# Shaping a minibinder against a viral thymidine kinase

The target was a thymidine kinase from a viral metagenome, a member of the enzyme family that phosphorylates thymidine. Its binding site comprised an exposed β-strand, a neighbouring helical patch and the surrounding loops.

Target sequence: MSDTRISLILGCMYSGKSTELVRQVSRYKAIGIQTIIINSERDTRTGLSVSTHSGKTVGAIKLTQLMHFAKMDIFFDYSVIAIDEGHFFNDLLEFIKYAEPYNKIIIISGLDGDYKREPIGDILKVIPFCDDVVKLKALDMVDKDGSEAIFSKRIVESDEQFLVGAQESYIAVSRKNYIN

Starting minibinder, 93 residues: SDDDEDYDVLEVMMEYKDGKASVIIRLGNQEKEWILEADEDTGEEIYDEALFETLKYFEEVLDAETEEEKKEIVEEMFEEADEIMEEYREELQ

All structures and binding outcomes described here were predicted by computer, and none was measured.

In the starting model, the binder's first strand and the loop before it formed backbone hydrogen bonds with target Ala60 and Lys62. The binder's first helix lay alongside, reaching from target His68 past Met72 and Ile74 to Thr57 and Gly59. Each variant was made from the best design so far, called the baseline, and compared with it.

## The paired strand and the helix beside it

The first replacement, E11D, shortened a binder strand glutamate that rested against target Lys62. Predicted affinity rose, and Asp11 entered the baseline. The aspartate still touched Lys62 but also sat near the negative charge of target Glu41, while binder Leu62 lost contact with target Thr57. These contacts did not explain the gain.

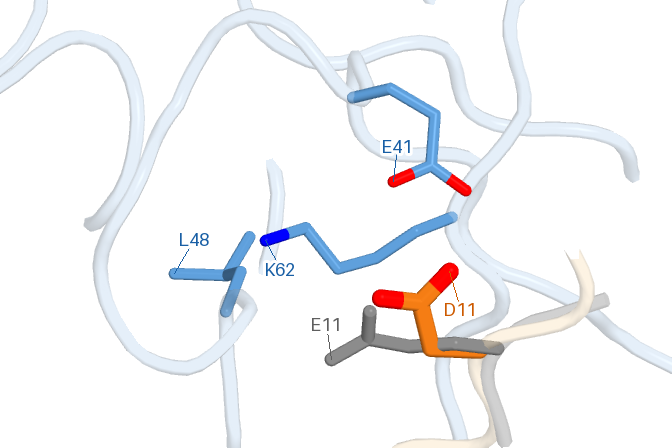
Binder replacement E11D, with the old side chain in gray, the new one in orange, and target Glu41, Leu48 and Lys62 in blue. The close-ups each come from a single predicted structure, whose polar contacts are dashed; the text counts only contacts that most of the models share.

On the binder's first helix, Y47E put a carboxylate in place of an aromatic ring that lay against target His68. The variant ranked far worse and was dropped. No reliable binding arrangement emerged, which suggested that a flexible, charged side chain could not supply the packing of the broad tyrosine ring.

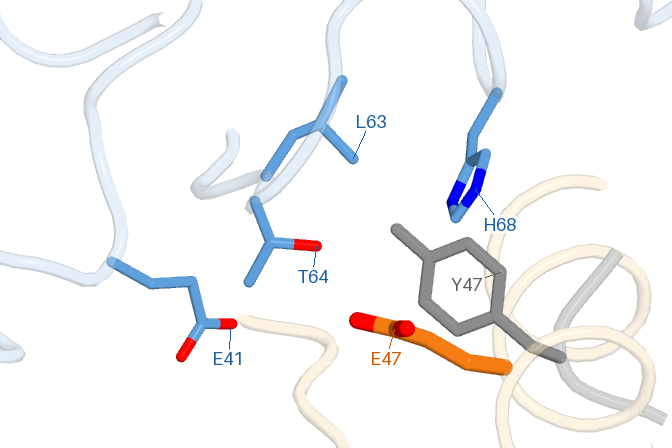
Binder Y47E beside target Glu41, Leu63, Thr64 and His68.

L10V and L51F were made together. Binder Leu10 touched target Ile61 and made backbone hydrogen bonds to Ala60 and Lys62, while binder Leu51 met target Leu63 and Met72. Predicted affinity fell steeply, so both leucines stayed. The binder could no longer be placed with confidence. Valine may have left a gap, or phenylalanine may have crowded its neighbours, even though both were hydrophobic.

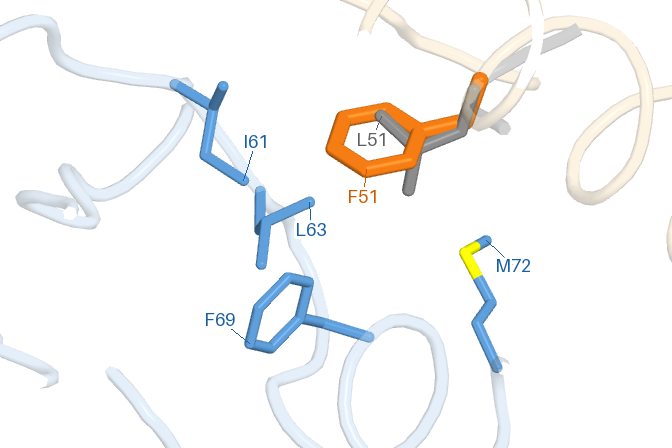
Binder L51F, laid onto the earlier design's pose, with target Ile61, Leu63, Phe69 and Met72.

Another variant combined L10M, L55M and F58V. Binder Leu10 lay on target Ile61, Leu55 on target Phe69 and Ile74, and Phe58 across target Gly59, Ala60 and Ile61. It ranked far lower and was discarded. With no dependable model of the complex, the cause was uncertain, but losing a large ring and adding two flexible methionines could have loosened the hydrophobic centre of the interface.

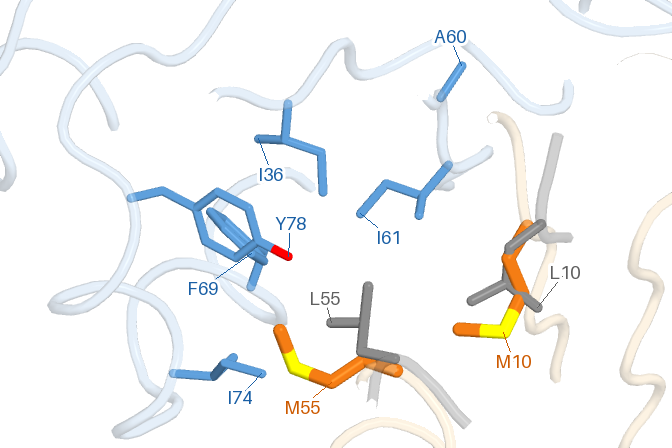
Binder L55M and L10M, overlaid on the earlier design's pose, near target Ile36, Ile61, Phe69 and Ile74.

## Around target Glu41 and the helical patch

M13N exchanged a binder methionine that touched target Glu41 for a smaller, polar asparagine. The ranking hardly moved, and the baseline was retained. Asparagine kept the Glu41 contact, and binder Leu62 regained target Thr57. Position 13 apparently did not depend on a long hydrophobic side chain.

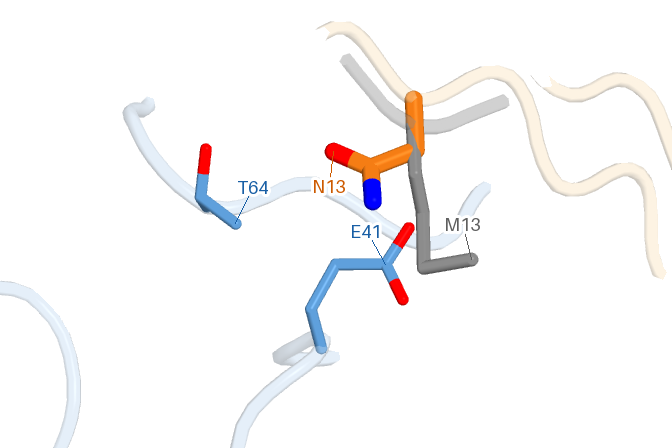
Binder M13N with target Glu41 and Thr64.

M13N then appeared with F52Y and K71R. In the baseline, binder Met13 touched target Glu41, Phe52 only grazed target Met72 and Ile74, and Lys71, on the binder's second helix, had no lasting target contact. This variant ranked higher, and all three replacements were carried forward. Tyr52 settled against Met72, Asn13 stayed on Glu41, Arg71 remained unengaged, and binder Leu62 again reached target Thr57. Since M13N alone had been neutral, closer packing by the tyrosine was a plausible cause, although no variant isolated it.

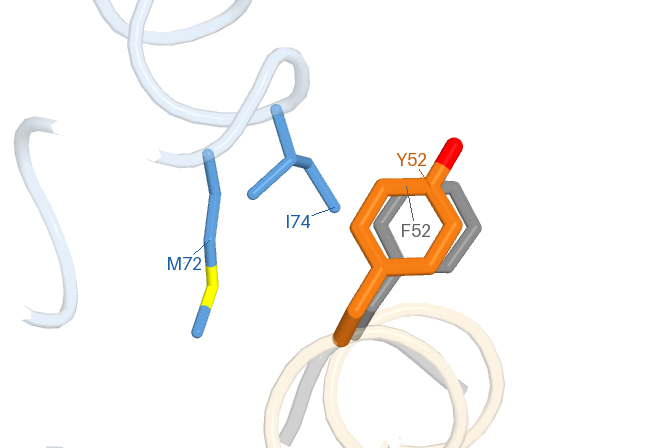
Binder F52Y with target Met72 and Ile74.

Y47K replaced the binder ring lying on target His68 with lysine. Predicted affinity fell, and Tyr47 was kept. The lysine formed a hydrogen bond to His68, but binder Leu51 lost target Leu63 and binder Leu55 lost target Phe69. As side chains of either charge had now ranked below tyrosine, the ring's shape and its support of nearby packing probably mattered more than a polar contact.

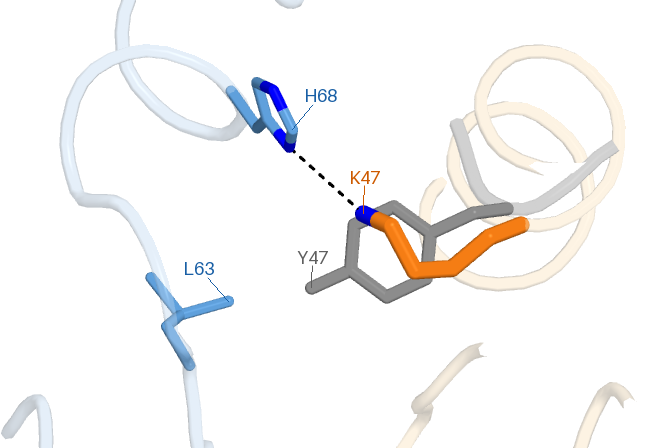
Binder Y47K next to target Leu63 and His68.

## Along the target's exposed strand

L10W, Y47L and F58Y changed the binder leucine on target Ile61, the tyrosine on target His68 and the phenylalanine spanning target Gly59 to Ile61. The combination ranked far below the baseline and was set aside. The binder moved on the target. Trp10 preserved the strand pairing and Tyr58 bonded to the Gly59 backbone, but Leu47 scarcely reached His68, and binder Glu59 lost its hydrogen bond to target Tyr78. New hydrogen bonds from binder Val12 to target Lys62 and from binder Asn13 to target Glu41 apparently could not offset the disturbed fit.

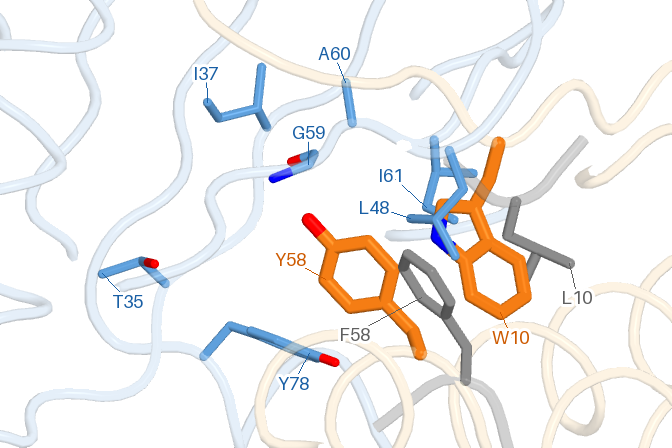
Binder F58Y and L10W among target Leu48, Gly59, Ala60, Ile61 and Tyr78.

F58Y was also combined with D4N and V9F. Binder Asp4 lay in a loop without a steady target partner, Val9 touched target Gly47, Ala60 and Lys62, and Phe58 covered the target strand. A large fall in predicted affinity left the baseline unchanged. The complex could not be modelled confidently. A ring at position 9 may have been too bulky, or the hydroxyl at 58 poorly accommodated, but their effects could not be separated.

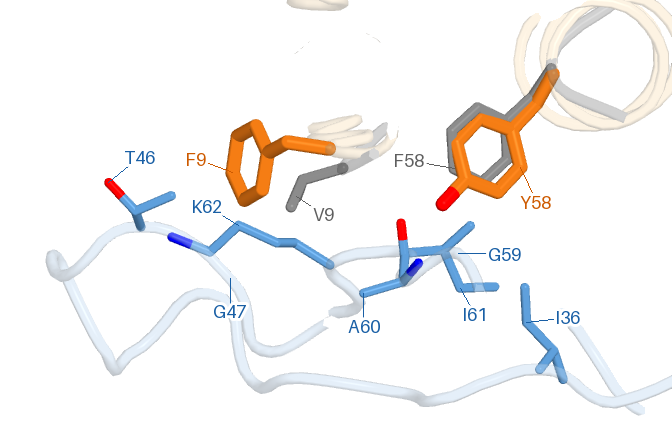
Binder V9F and F58Y, laid onto the earlier design's pose, with target Gly47, Gly59, Ala60, Ile61 and Lys62.

D8G and M14R lay at opposite ends of the binder's pairing segment. Asp8 touched target Thr57 and made a backbone hydrogen bond to target Ala60, whereas Met14 had no persistent target contact. The variant ranked better and became the baseline. Gly8 kept the backbone bond, which needs no side chain, and Arg14 formed a hydrogen bond to target Thr64, although binder Leu51 lost target Leu63. The arginine's reach, the glycine's flexibility or both may have helped.

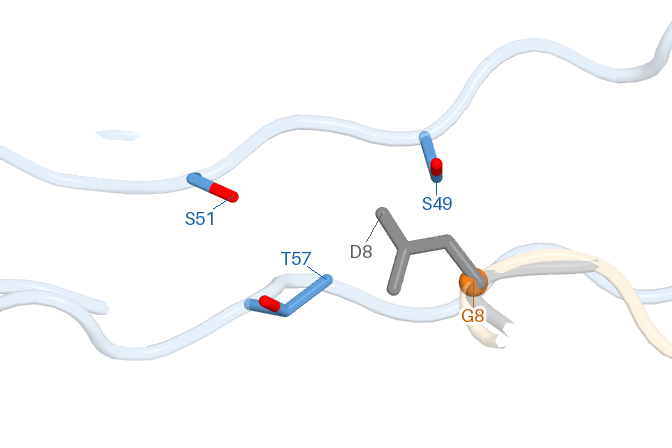
Binder D8G near target Ser49, Ser51 and Thr57.

The next variant carried L10Y, R14P and L62M. Binder Leu10 had paired with the target strand, Arg14 had bonded to target Thr64, and Leu62 had rested on target Thr57 and Gly59. Predicted affinity dropped sharply, and none was adopted. In a displaced binder, Tyr10 touched target Lys62 without the former backbone bonds, Pro14 had no steady partner, and Met62 kept only Gly59. Binder Glu59 traded hydrogen bonds with target Gln34 and Tyr78 for a salt bridge to target Lys29. The bulky tyrosine may have disrupted the pairing, as may proline, which lacks a backbone amide hydrogen.

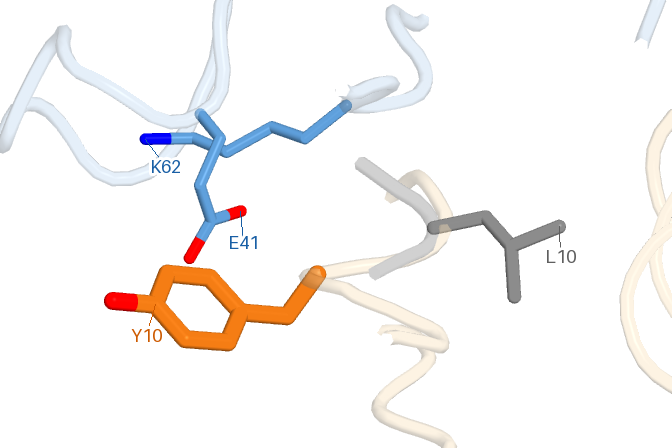
Binder L10Y with target Glu41 and Lys62, the old binder laid onto the new pose.

## The helix end over target Thr57 and Gly59

D11H, K56E and L62V altered the binder aspartate beside target Lys62 and Glu41, a lysine that brushed target Ile74, and the leucine on target Thr57 and Gly59. This variant ranked much lower and was not kept. His11 gained a hydrogen bond to Glu41, and the other two positions held their contacts. However, binder Val9 lost target Lys62, binder Phe58 lost target Ile61, and binder Glu59 approached the like charge of target Asp77. Removing an acid beside Lys62 and loosening the packing were both possible causes.

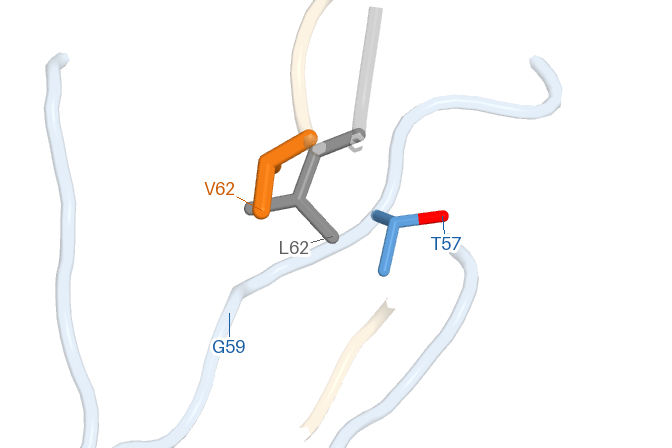
Binder L62V with target Thr57 and Gly59.

N13M, L51F and L62E replaced binder residues that touched, respectively, target Glu41, Met72, and the Thr57 and Gly59 pair. The baseline stood, because predicted affinity fell a long way. Phe51 reached target Leu63, His68 and Met72, and Glu62 bonded to target Tyr78 and the Gly59 backbone, while Met13 only skimmed Glu41. Hydrogen bonds from binder Arg14 to target Thr64 and from binder Glu44 to target His68 disappeared, and binder Glu59 again neared target Asp77. The new contacts may have come at the expense of the surrounding fit.

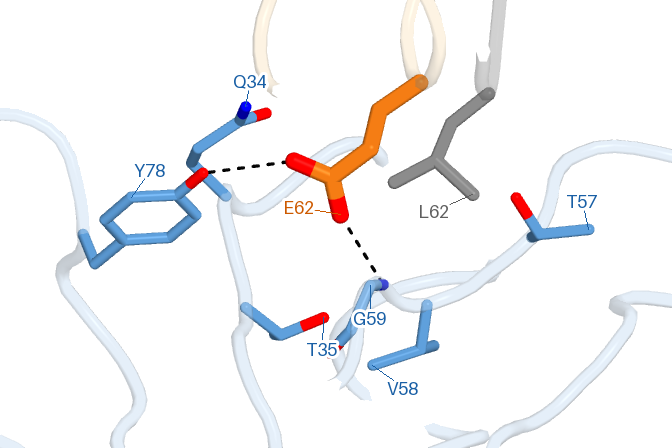
Binder L62E among target Gln34, Thr57, Gly59 and Tyr78.

L62I alone changed the branching of the binder side chain on target Thr57 and Gly59. Predicted affinity was essentially unchanged, so Leu62 remained. Isoleucine touched the same pair. Elsewhere, binder Leu51 regained target Leu63, while hydrogen bonds from binder Glu44 to target His68 and from binder Glu59 to target Gln34 were lost. The position seemed to tolerate a hydrophobic residue of equal size.

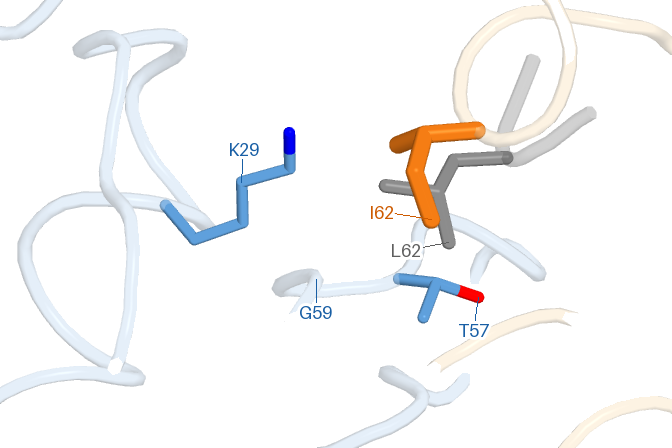
Binder L62I near target Lys29, Thr57 and Gly59.

## The binder's leading loop, strand and helix face

D6N removed a charge from a binder loop residue in marginal contact with target Thr46 and Ser49. The variant ranked about level with the baseline and was not carried forward. Asn6 merely brushed Ser49, suggesting that this peripheral charge contributed little.

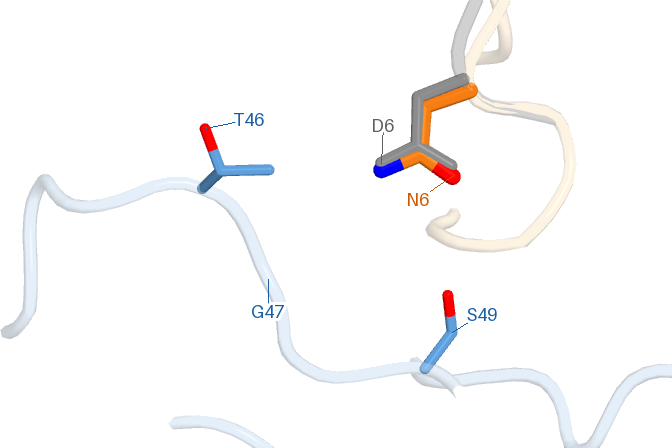
Binder D6N beside target Thr46, Gly47 and Ser49.

L10E and D11A changed adjacent binder strand residues, the leucine on target Ile61 and the aspartate on target Lys62. The pair ranked far worse and was rejected. The binder slid to a new position, where Glu10 touched Lys62 but lost Ile61 and its backbone bonds, and Ala11 hardly reached Lys62. Binder Phe58 also left Ile61. The cost of burying a carboxylate beside that isoleucine offered one explanation, though losing Asp11 could have contributed.

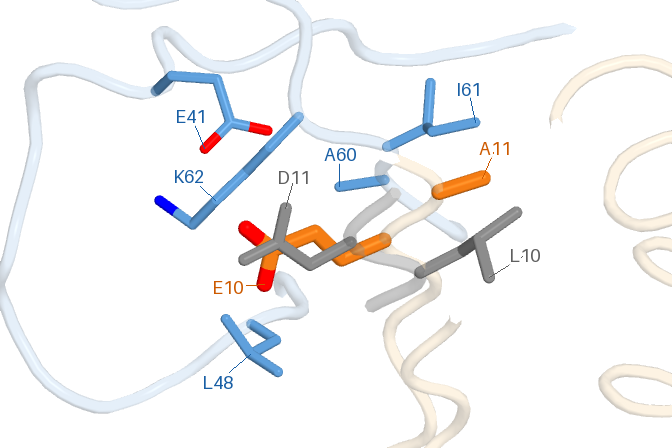
Binder L10E and D11A with target Glu41, Leu48, Ala60, Ile61 and Lys62.

D11E and R14Q restored the original glutamate at the binder position touching target Lys62 and replaced the arginine bonded to target Thr64. Predicted affinity fell markedly, and neither was retained. Glu11 still met Lys62, but Gln14 made only glancing contact with target Thr64 and His68, and binder Val9 lost Lys62. The result agreed with the earlier preference for aspartate, and the missing hydrogen bond may have added to the loss.

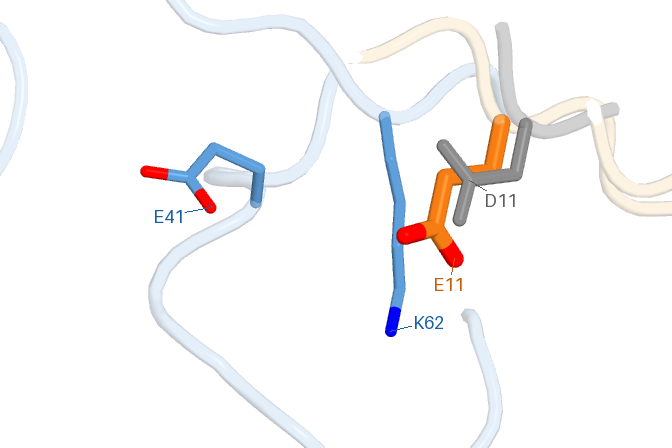
Binder D11E with target Glu41 and Lys62.

L10Q, Y47T and L62S put polar side chains at the binder positions that covered target Ile61, His68, and Thr57 with Gly59. The variant ranked far lower, leaving the baseline in place. No trustworthy bound arrangement was found, probably because packing surface had been removed from the middle and both ends of the interface at once.

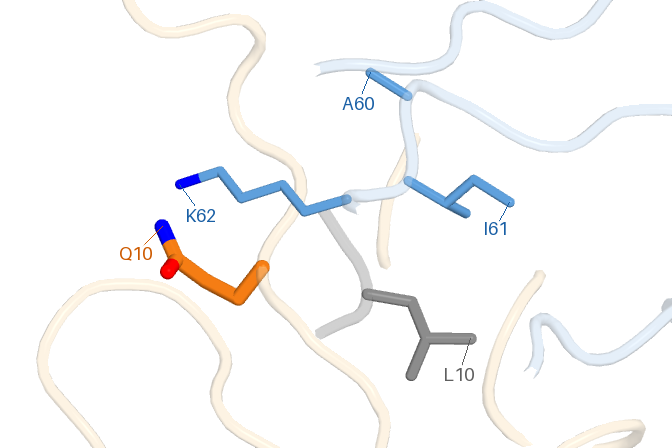
Binder L10Q with target Ala60, Ile61 and Lys62.

## The interface as a whole

The best design carried D8G, E11D, M13N, M14R, F52Y and K71R. It ranked far better than the starting design, and its interface was predicted with confidence.

Final sequence: SDDDEDYGVLDVNREYKDGKASVIIRLGNQEKEWILEADEDTGEEIYDEALYETLKYFEEVLDAETEEEKREIVEEMFEEADEIMEEYREELQ

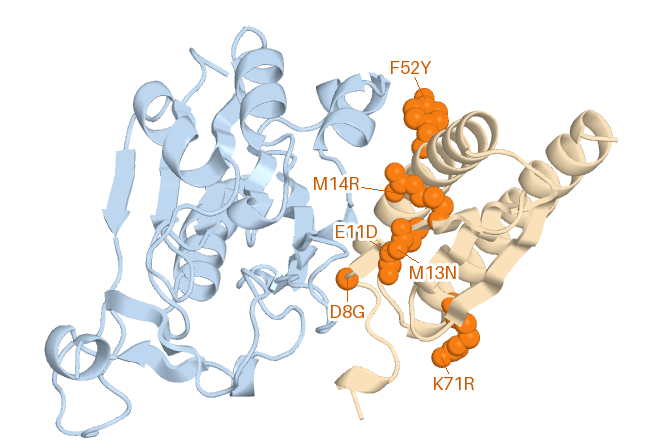
The whole final complex, with the target in pale blue, the binder in pale orange and side chains that differ from the start as orange spheres.

The predictions favored a binder strand paired with the backbone of target Ala60 and Lys62, with compact Val9 beside the pairing and Leu10 against target Ile61. Around these, they favored a short acid at binder position 11 and, as a pair, Gly8 with an Arg14 able to reach target Thr64. Binder positions 6 and 13 tolerated asparagine.

On the binder helix, the favored face had aromatic Tyr47 on target His68, Leu51 and Tyr52 on target Met72, Leu55 on target Phe69 and Ile74, Phe58 across the target strand, and leucine or isoleucine at 62. Hydrogen bonds bordered this face, from binder Glu44 and Asp48 to target His68 and from binder Glu59 to target Gln34 and Tyr78.

The predictions disfavored a charged residue at binder position 47. Every variant that altered binder Val9, Leu10, Leu51, Leu55 or Phe58 also ranked far worse, although each carried several replacements, so no single change could be blamed. Overall, they favored preserving the size and shape of this hydrophobic centre while adjusting its edges, and avoiding new polar contacts that came at the cost of packing or strand pairing.